Our target is a protein from Myxococcota annotated as a cyclase, or possibly one domain of it. The site is a largely nonpolar surface, where a helical stretch rich in leucine and valine lies beside loops and strands. Against it we have an 83-residue minibinder with two helices.

The target sequence: MTTVEYRSRYDATPEALFSFHERPGALEALTPPWEQVRVVSREGRGIEAGARVVIETRVGPAWLRWTAVHTRYVAGVEFVDRAESGPFRSWEHLHRVEADPAGGAWLIDRVEYELPLDALARPLVGRWVRAKLDRMFAWRHQATARELGCRVLLALPPRSS

The starting binder: NREERIRRLKKEYEALKQLINLMSIVLYDLIEELIEIIEDEDGDDEEIEEIIEELIETMKAILKYQILLKKVIKEIKKELKKR

Computed backbone of the complex, before any changes:
């Protein structure tokens, strides 16, 4: 089990930061340009608990399928998705927004994952997986600012536990 | 007991398949990175060598786990044929 957390502070209200993730098209807006992603199906409403999305990501000549299920939703505060299927043995992603006492708001992405055959896989690909996630979430945090028309005031280094 | 062995072998098959899939993602990502560096006028020979080494290690690991997957498939077939 690996846990990694990405935190960025924005000059935006917590409400604006959270509601961006509720927009139709947020998934597409947060997809990095080096990823080819297509949505195969959607069930339920947006990011609410029970909502389900099947996506495929391109891997060379093939497409790799992920199924994600939203398992927790607290309006204005947080939501969680979990991989029902995909290339990881397990995957859980918390999205959380917190007001900063000095103004603005934090976007917090916390990912908990296990690699398939984790003890064997970690020395082989663990560093690559981590570098890929770090790059993706750094891009996503900047893309969020662009979509909101605001700035990232501070991006903390990724934290592992 | 036979059914339990088959169940364990099928779980191992699925786990190996997931691992090979993940490592294939890594392999194709390294290939794309290598192409970008070669096409970049500022490409660094040491950087290219590092990526090639990672490609080789990834391919070796994929082969290793494909061979293991083949053995697991053989064991499942063997258990299914027992009477």
């Amino acid at each position: 089990m690996t846990t990694v957390e990405y935190r960025s502070r924005y000059d935006a209200t917590p409400e604006a930061l959270f509601s961006f993730h509720e927009r139709p098209g947020a998934l597409e807006a947060l997809t990095p340009p080096w990823e080819q992603v297509r949505v195969v199906s959607r069930e339920g409403r947006g990011i609410e608990a029970g909502a389900r999305v099947v996506i495929e990501t391109r891997v060379g000549p093939a497409w790799l399928r992920w199924t994600a299920v939203h398992t927790r939703y607290v309006a204005g505060v947080e939501f969680v998705d979990r991989a029902e299927s995909g290339p990881f043995r397990s995957w859980e992603h918390l999205h959380r927004v917190e007001a900063d006492p000095a103004g603005g708001a934090w976007l917090i992405d916390r990912v908990e994952y296990e690699l398939p055959l984790d003890a064997l896989a970690r020395p082989l690909v663990g560093r690559w997986v981590r570098a890929k996630l770090d790059r993706m979430f750094a891009w996503r945090h900047q893309a969020t600012a662009r979509e909101l028309g605001c700035r990232v005031l501070l991006a903390l280094p990724p934290r592992s536990s | 007991n036979r059914e339990e062995r088959i169940r364990r072998l099928k779980k191992e098959y699925e786990a190996l398949k997931q691992l090979i899939n993940l490592m294939s993602i890594v392999l194709y990502d390294l290939i794309e990175e290598l192409i970008e560096i070669i096409e970049d006028e500022d490409g660094d020979d040491e950087e290219i060598e590092e990526i090639i080494e990672e490609l080789i290690e990834t391919m070796k690991a994929i082969l290793k786990y494909q061979i293991l997957l083949k053995k697991v498939i053989k064991e499942i077939k063997k258990e299914l044929k027992k009477r």

The first helix makes most of the contacts, running from the target's L117 past V125 and W128 to V59, while the second reaches the target's L124. Every structure and every verdict on binding here comes from computation, with no experiment behind it. All swaps are in the binder, and we compare each mutant with the working design, the best one so far.

We begin with Q18R. The glutamine, on the first helix, hydrogen bonds to the backbone of the target's G86 and F88 and rests against P116. The swap is predicted to weaken binding. Arginine keeps those contacts, but the binder's L19, L22 and I25 each lose some packing, so accommodating the longer side chain may disturb the helix's fit.

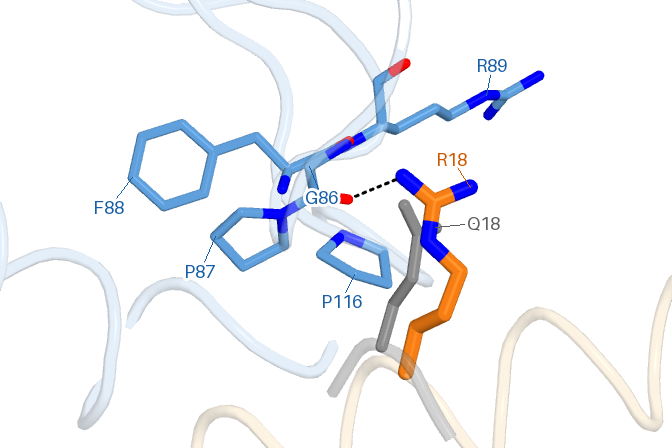
Q18R near the target's G86, F88 and P116, with the old side chain gray, the new one orange and target residues blue. The close-ups each come from a single predicted structure, whose polar contacts are dashed; a bond that most other predictions lack is treated as absent in the text.

Now take L22P, one turn along, where leucine sits among the target's L115, P116, V125 and V129. The predicted effect is strongly negative, and no reliable bound structure emerges. Proline gives up leucine's reach and cannot donate a backbone hydrogen bond, so it probably harms both the packing and the helix.

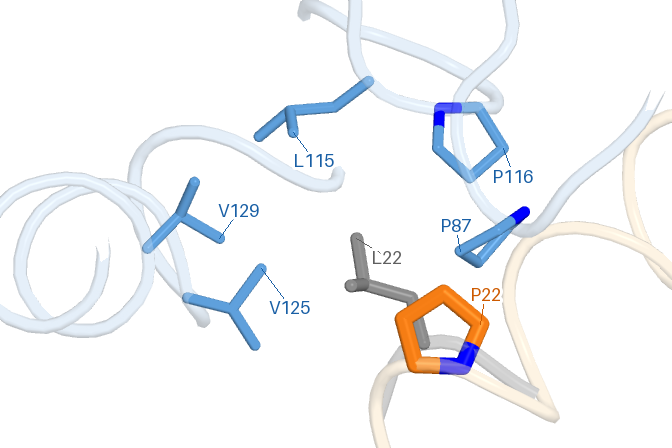
L22P laid onto the working design's pose, near the target's L115, P116, V125 and V129.

Next door, M23L replaces a methionine that only grazes the target's L124 and V125. This is predicted to strengthen binding, and it becomes the working design. Leucine settles against both residues, its branched, less flexible side chain plausibly suiting this greasy patch. Elsewhere, the binder's E54 gains a salt bridge to the target's R127 and Y65 gains contact with the target's L120, although Q18 loses its backbone hydrogen bonds.

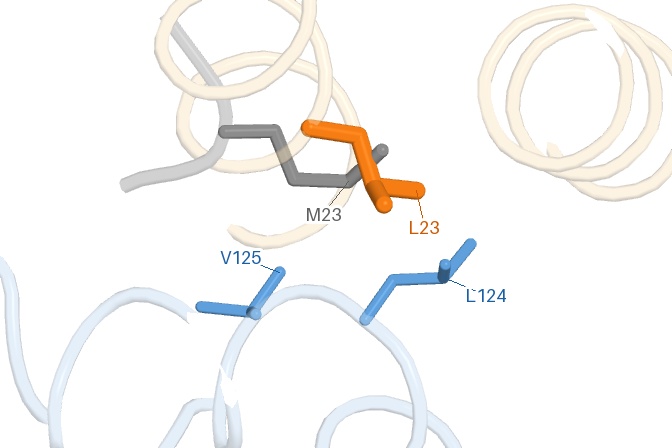
M23L beside the target's L124 and V125.

On the second helix, Y65T changes the tyrosine now leaning on the target's L120. Predicted binding weakens. Threonine makes no lasting contact, presumably because it is too short, and the binder's L23 loses the target's L124. Some packing appears elsewhere, but apparently too little to compensate.

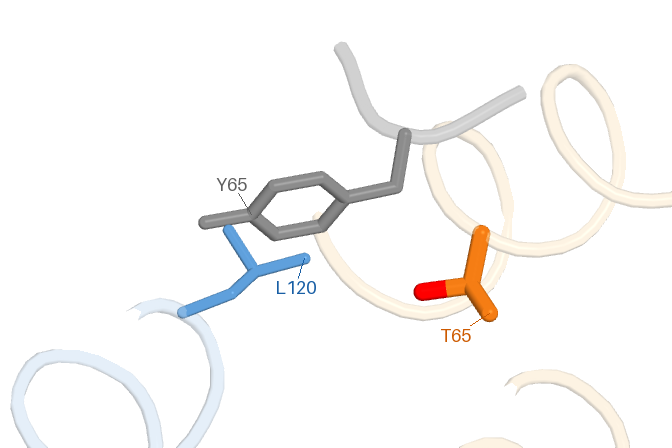
Y65T with the target's L120.

Back on the first helix, I25L alters an isoleucine that touches the target's V59, L64 and W128. The predicted effect is positive, and we carry the swap forward. Leucine has exactly the same partners, so the contacts alone don't explain the gain. It may fit them more comfortably, and it generally favors a helix more than isoleucine does.

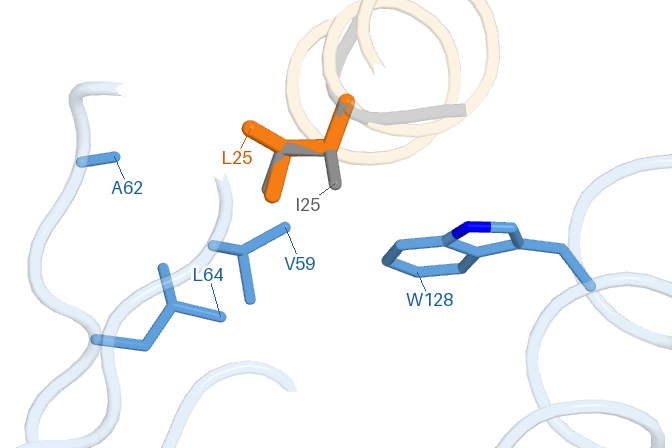
I25L among the target's V59, A62, L64 and W128.

What about L22Y? In the working design, this leucine meets the target's F88, P116 and V125. The mutant is predicted to weaken binding greatly. Yet tyrosine reaches more of the target, including W128 and V129, and hydrogen bonds to the backbone of P87. Meanwhile the binder's L23 loses the target's L124, and L25 loses the target's L64. The ring seems too large, making its own contacts at its neighbors' expense.

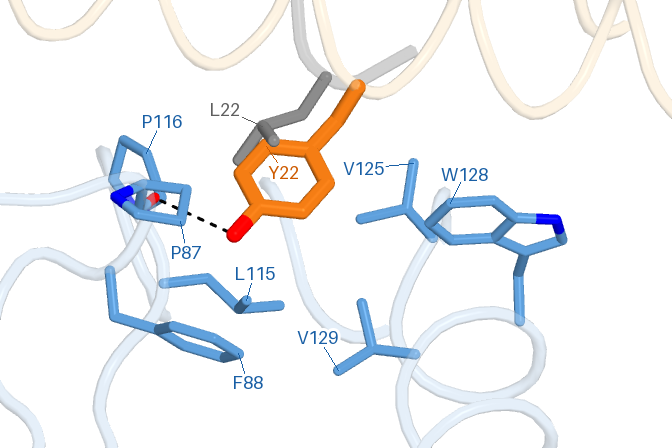
L22Y with the target's P87, F88, P116, V125, W128 and V129.

With A15E we move up the first helix, to an alanine touching the target's L117. Predicted binding is essentially unchanged, so alanine stays. Glutamate forms a salt bridge with the target's R89, hydrogen bonds to the backbone of L117, and lies against P116 and L117. Perhaps the cost of taking a charged group out of water cancels what these contacts offer.

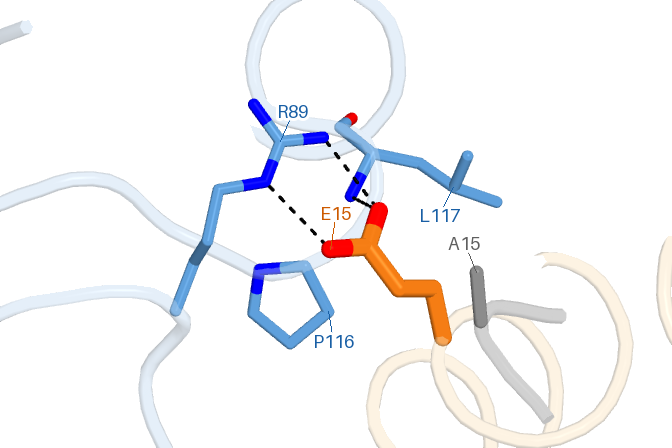
A15E near the target's R89, P116 and L117.

A15M/L25F changes that same alanine beside the target's L117, along with the leucine against the target's V59, L64 and W128. Here the predicted effect is sharply negative. Methionine keeps L117 and adds the target's L120, while phenylalanine keeps V59 but trades L64 and W128 for the target's A62. A poorly fitting ring is the natural suspect, though neither swap is tested alone.

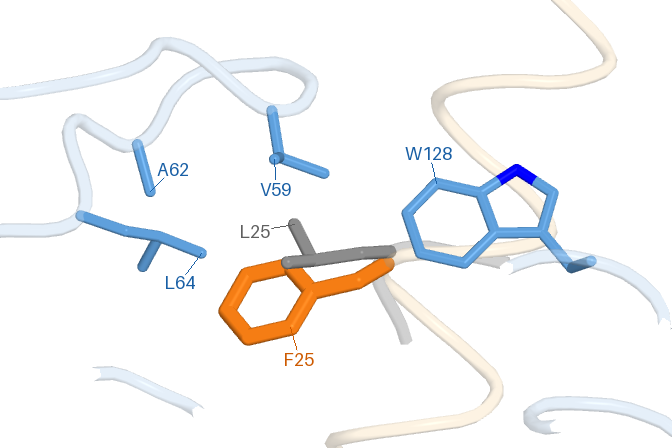
L25F with the target's V59, A62, L64 and W128.

Consider L23Y/V26P. The leucine covers the target's L124 and V125, and the valine, a turn further on, touches V125 and W128. Together the swaps are predicted to weaken binding severely, leaving no dependable placement on the target. Proline could break the helix and tyrosine could crowd the nonpolar patch, and we cannot separate the two.

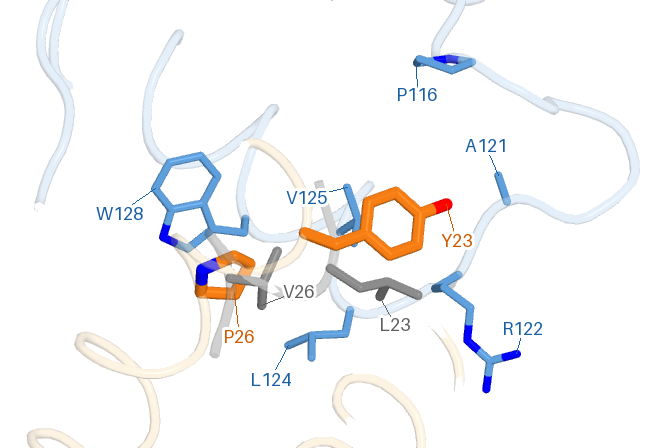
L23Y/V26P near the target's L124, V125 and W128.

R5L/V26K pairs an arginine early in the first helix, which has no stable target contact, with that valine against the target's V125 and W128. The pair is predicted to strengthen binding, and both swaps enter the working design. L5 also stays clear of the target. K26 lies along W128 and hydrogen bonds to the backbone of the target's L124, a good use of a long hydrocarbon stem with a polar tip. The binder's Q18 regains its backbone hydrogen bonds, while the E54 salt bridge disappears. Lysine looks the likelier contributor, but L5 might help the helix, and nothing isolates either.

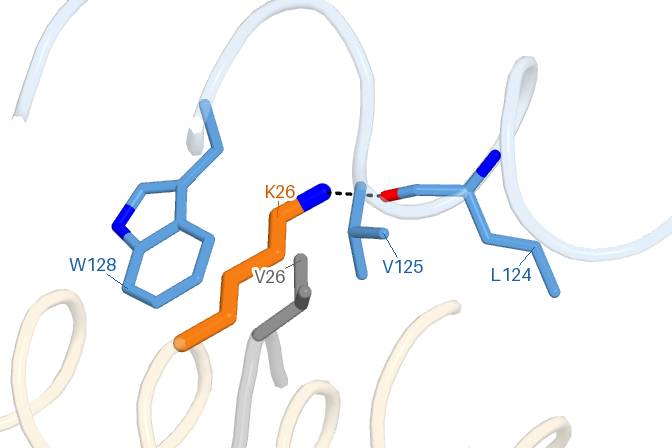
V26K beside the target's L124, V125 and W128.

In L22K/L23R, one leucine starts against the target's P87, F88, P116 and V125, and the other against L124 and V125. Predicted binding falls steeply, and the complex can no longer be modelled with confidence. The likely trouble is placing positive charges on a nonpolar surface, though we can't say how much each contributes.

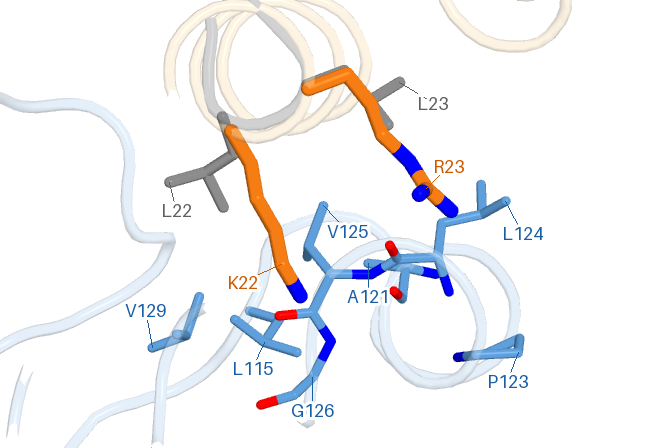
L22K/L23R laid onto the working design's pose, near the target's L115, L124, V125 and V129.

We return to A15E in the updated working design, where alanine still touches the target's L117. The predicted effect is neutral. Glutamate again pairs with the target's R89 and engages P116 and L117, and the binder's L19 recovers contact with L117. These additions seem to bring no net benefit, and we keep alanine.

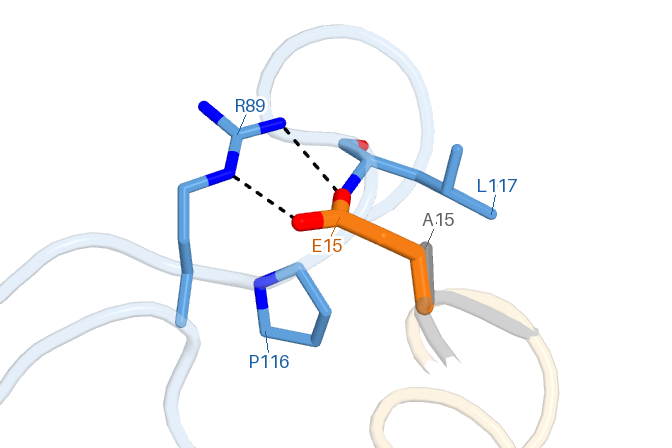
A15E with the target's R89, P116 and L117.

A15E/Y65T combines swaps at the alanine by the target's L117 and the tyrosine on the target's L120. Predicted binding stays about level, and neither is adopted. E15 makes its familiar contacts, T65 loses touch with the target, and the binder's L19 picks up L120. That might offset the missing tyrosine, but the working design has changed since we tried Y65T alone, so we cannot call this a rescue by glutamate.

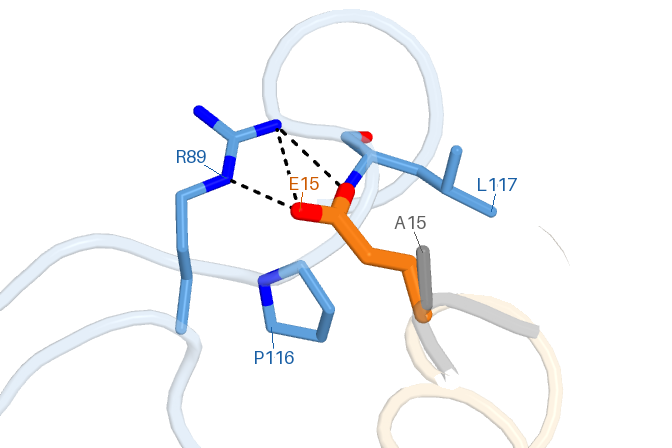
A15E beside the target's R89, P116 and L117.

K81E reverses a charge near the end of the second helix, at a lysine with no persistent target contact. It makes no appreciable difference to predicted binding, so lysine remains. Glutamate doesn't engage the target either, which fits a position away from the interface.

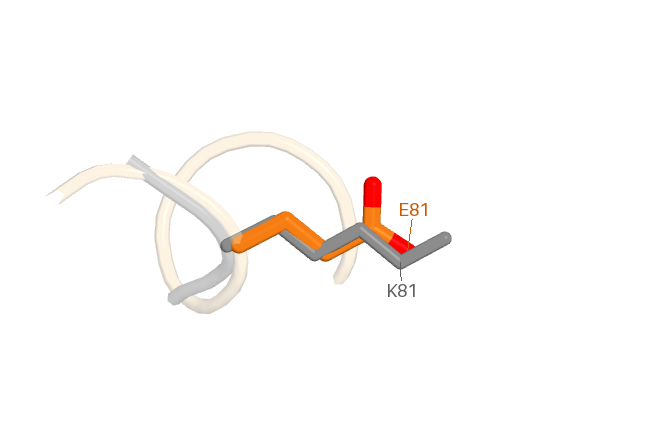
K81E, with no target residue close enough to draw.

Now L22S, at the leucine nestled among the target's P87, F88, P116 and V125. The predicted effect is heavily negative, with no convincing bound arrangement. Small, polar serine probably leaves this nonpolar space unfilled. Taken with the other swaps here, it suggests that both leucine's size and its chemistry matter.

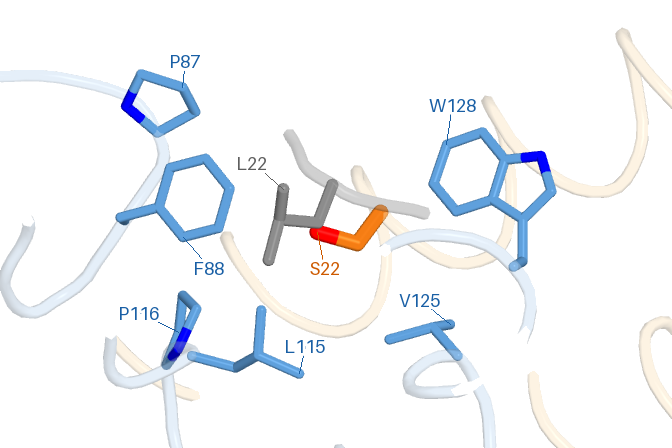
L22S among the target's P87, F88, L115, P116, V125 and W128.

K26R/A61F involves both helices. The lysine lies on the target's W128 and bonds to the backbone of L124, and the alanine also touches L124. This mutant is predicted to weaken binding. Both new side chains keep those contacts, but the binder's L22 loses the target's F88 and Y65 loses the target's L120, even as L19 regains the target's L117. Added bulk around L124 may shift the binder, and either swap could be responsible.

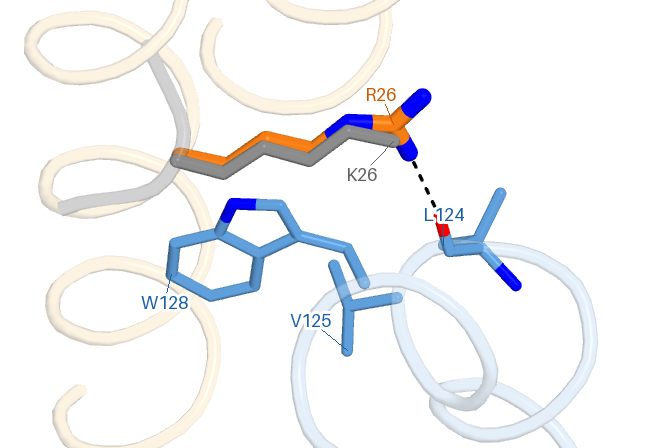
K26R near the target's L124, V125 and W128.

L19A/L23E changes a leucine touching the target's A121 and the leucine over L124 and V125. The pair is predicted to weaken binding substantially. A19 now meets the target's P116 and L117, and E23 leaves the nonpolar patch for a salt bridge with the target's R122. The binder's K26 loses its hydrogen bond and ends up near that same positive arginine, while A61 and Y65 lose their target contacts. The salt bridge seems poor payment for this rearrangement, although the shortened side chain at 19 may share the blame.

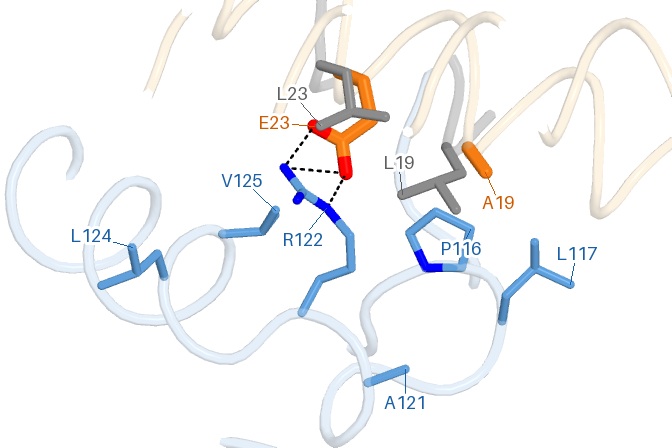
L19A/L23E with the target's P116, L117, A121, R122, L124 and V125.

The best design overall therefore carries R5L/M23L/I25L/V26K. It is predicted to bind far more strongly than the start, with a confidently modelled interface.

Its sequence: NREELIRRLKKEYEALKQLINLLSLKLYDLIEELIEIIEDEDGDDEEIEEIIEELIETMKAILKYQILLKKVIKEIKKELKKR

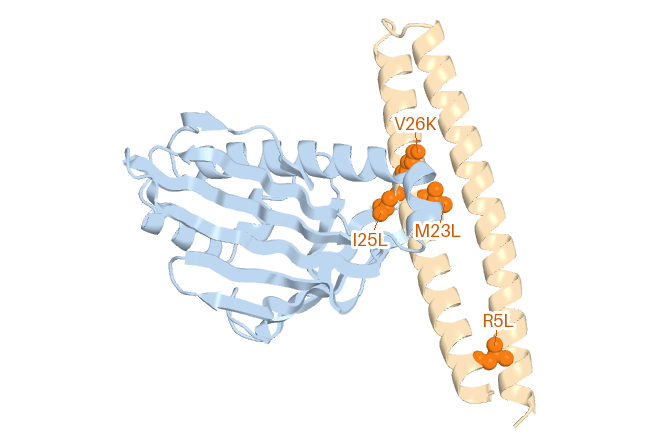
The final complex, with the target pale blue, the binder pale orange and side chains that differ from the start as orange spheres.

So what does this target want? The predictions favor a helix with leucines at its center: binder position 22 against the target's P87, F88, P116 and V125, position 23 over L124 and V125, and position 25 against V59, L64 and W128. Around them, they favor glutamine at 18, bonding to the target's loop backbone, and probably lysine at 26, lying along W128, though that lysine arrived together with R5L.

The binder's Y28 covers the target's V59, G60 and P61, and D29 engages W128 and K132, but neither was varied. On the second helix, alanine at 61 and tyrosine at 65 are reasonable choices, with the tyrosine's value depending on context. Positions 15 and 81 tolerate glutamate without predicted gain.

The predictions argue against proline in the binding helix, against serine or tyrosine at 22 and, on the evidence of paired swaps, against charges at 22 or 23 and aromatic rings at 23 or 25. An extra salt bridge or hydrogen bond appears to be worth little here if it disturbs the fit of those central leucines.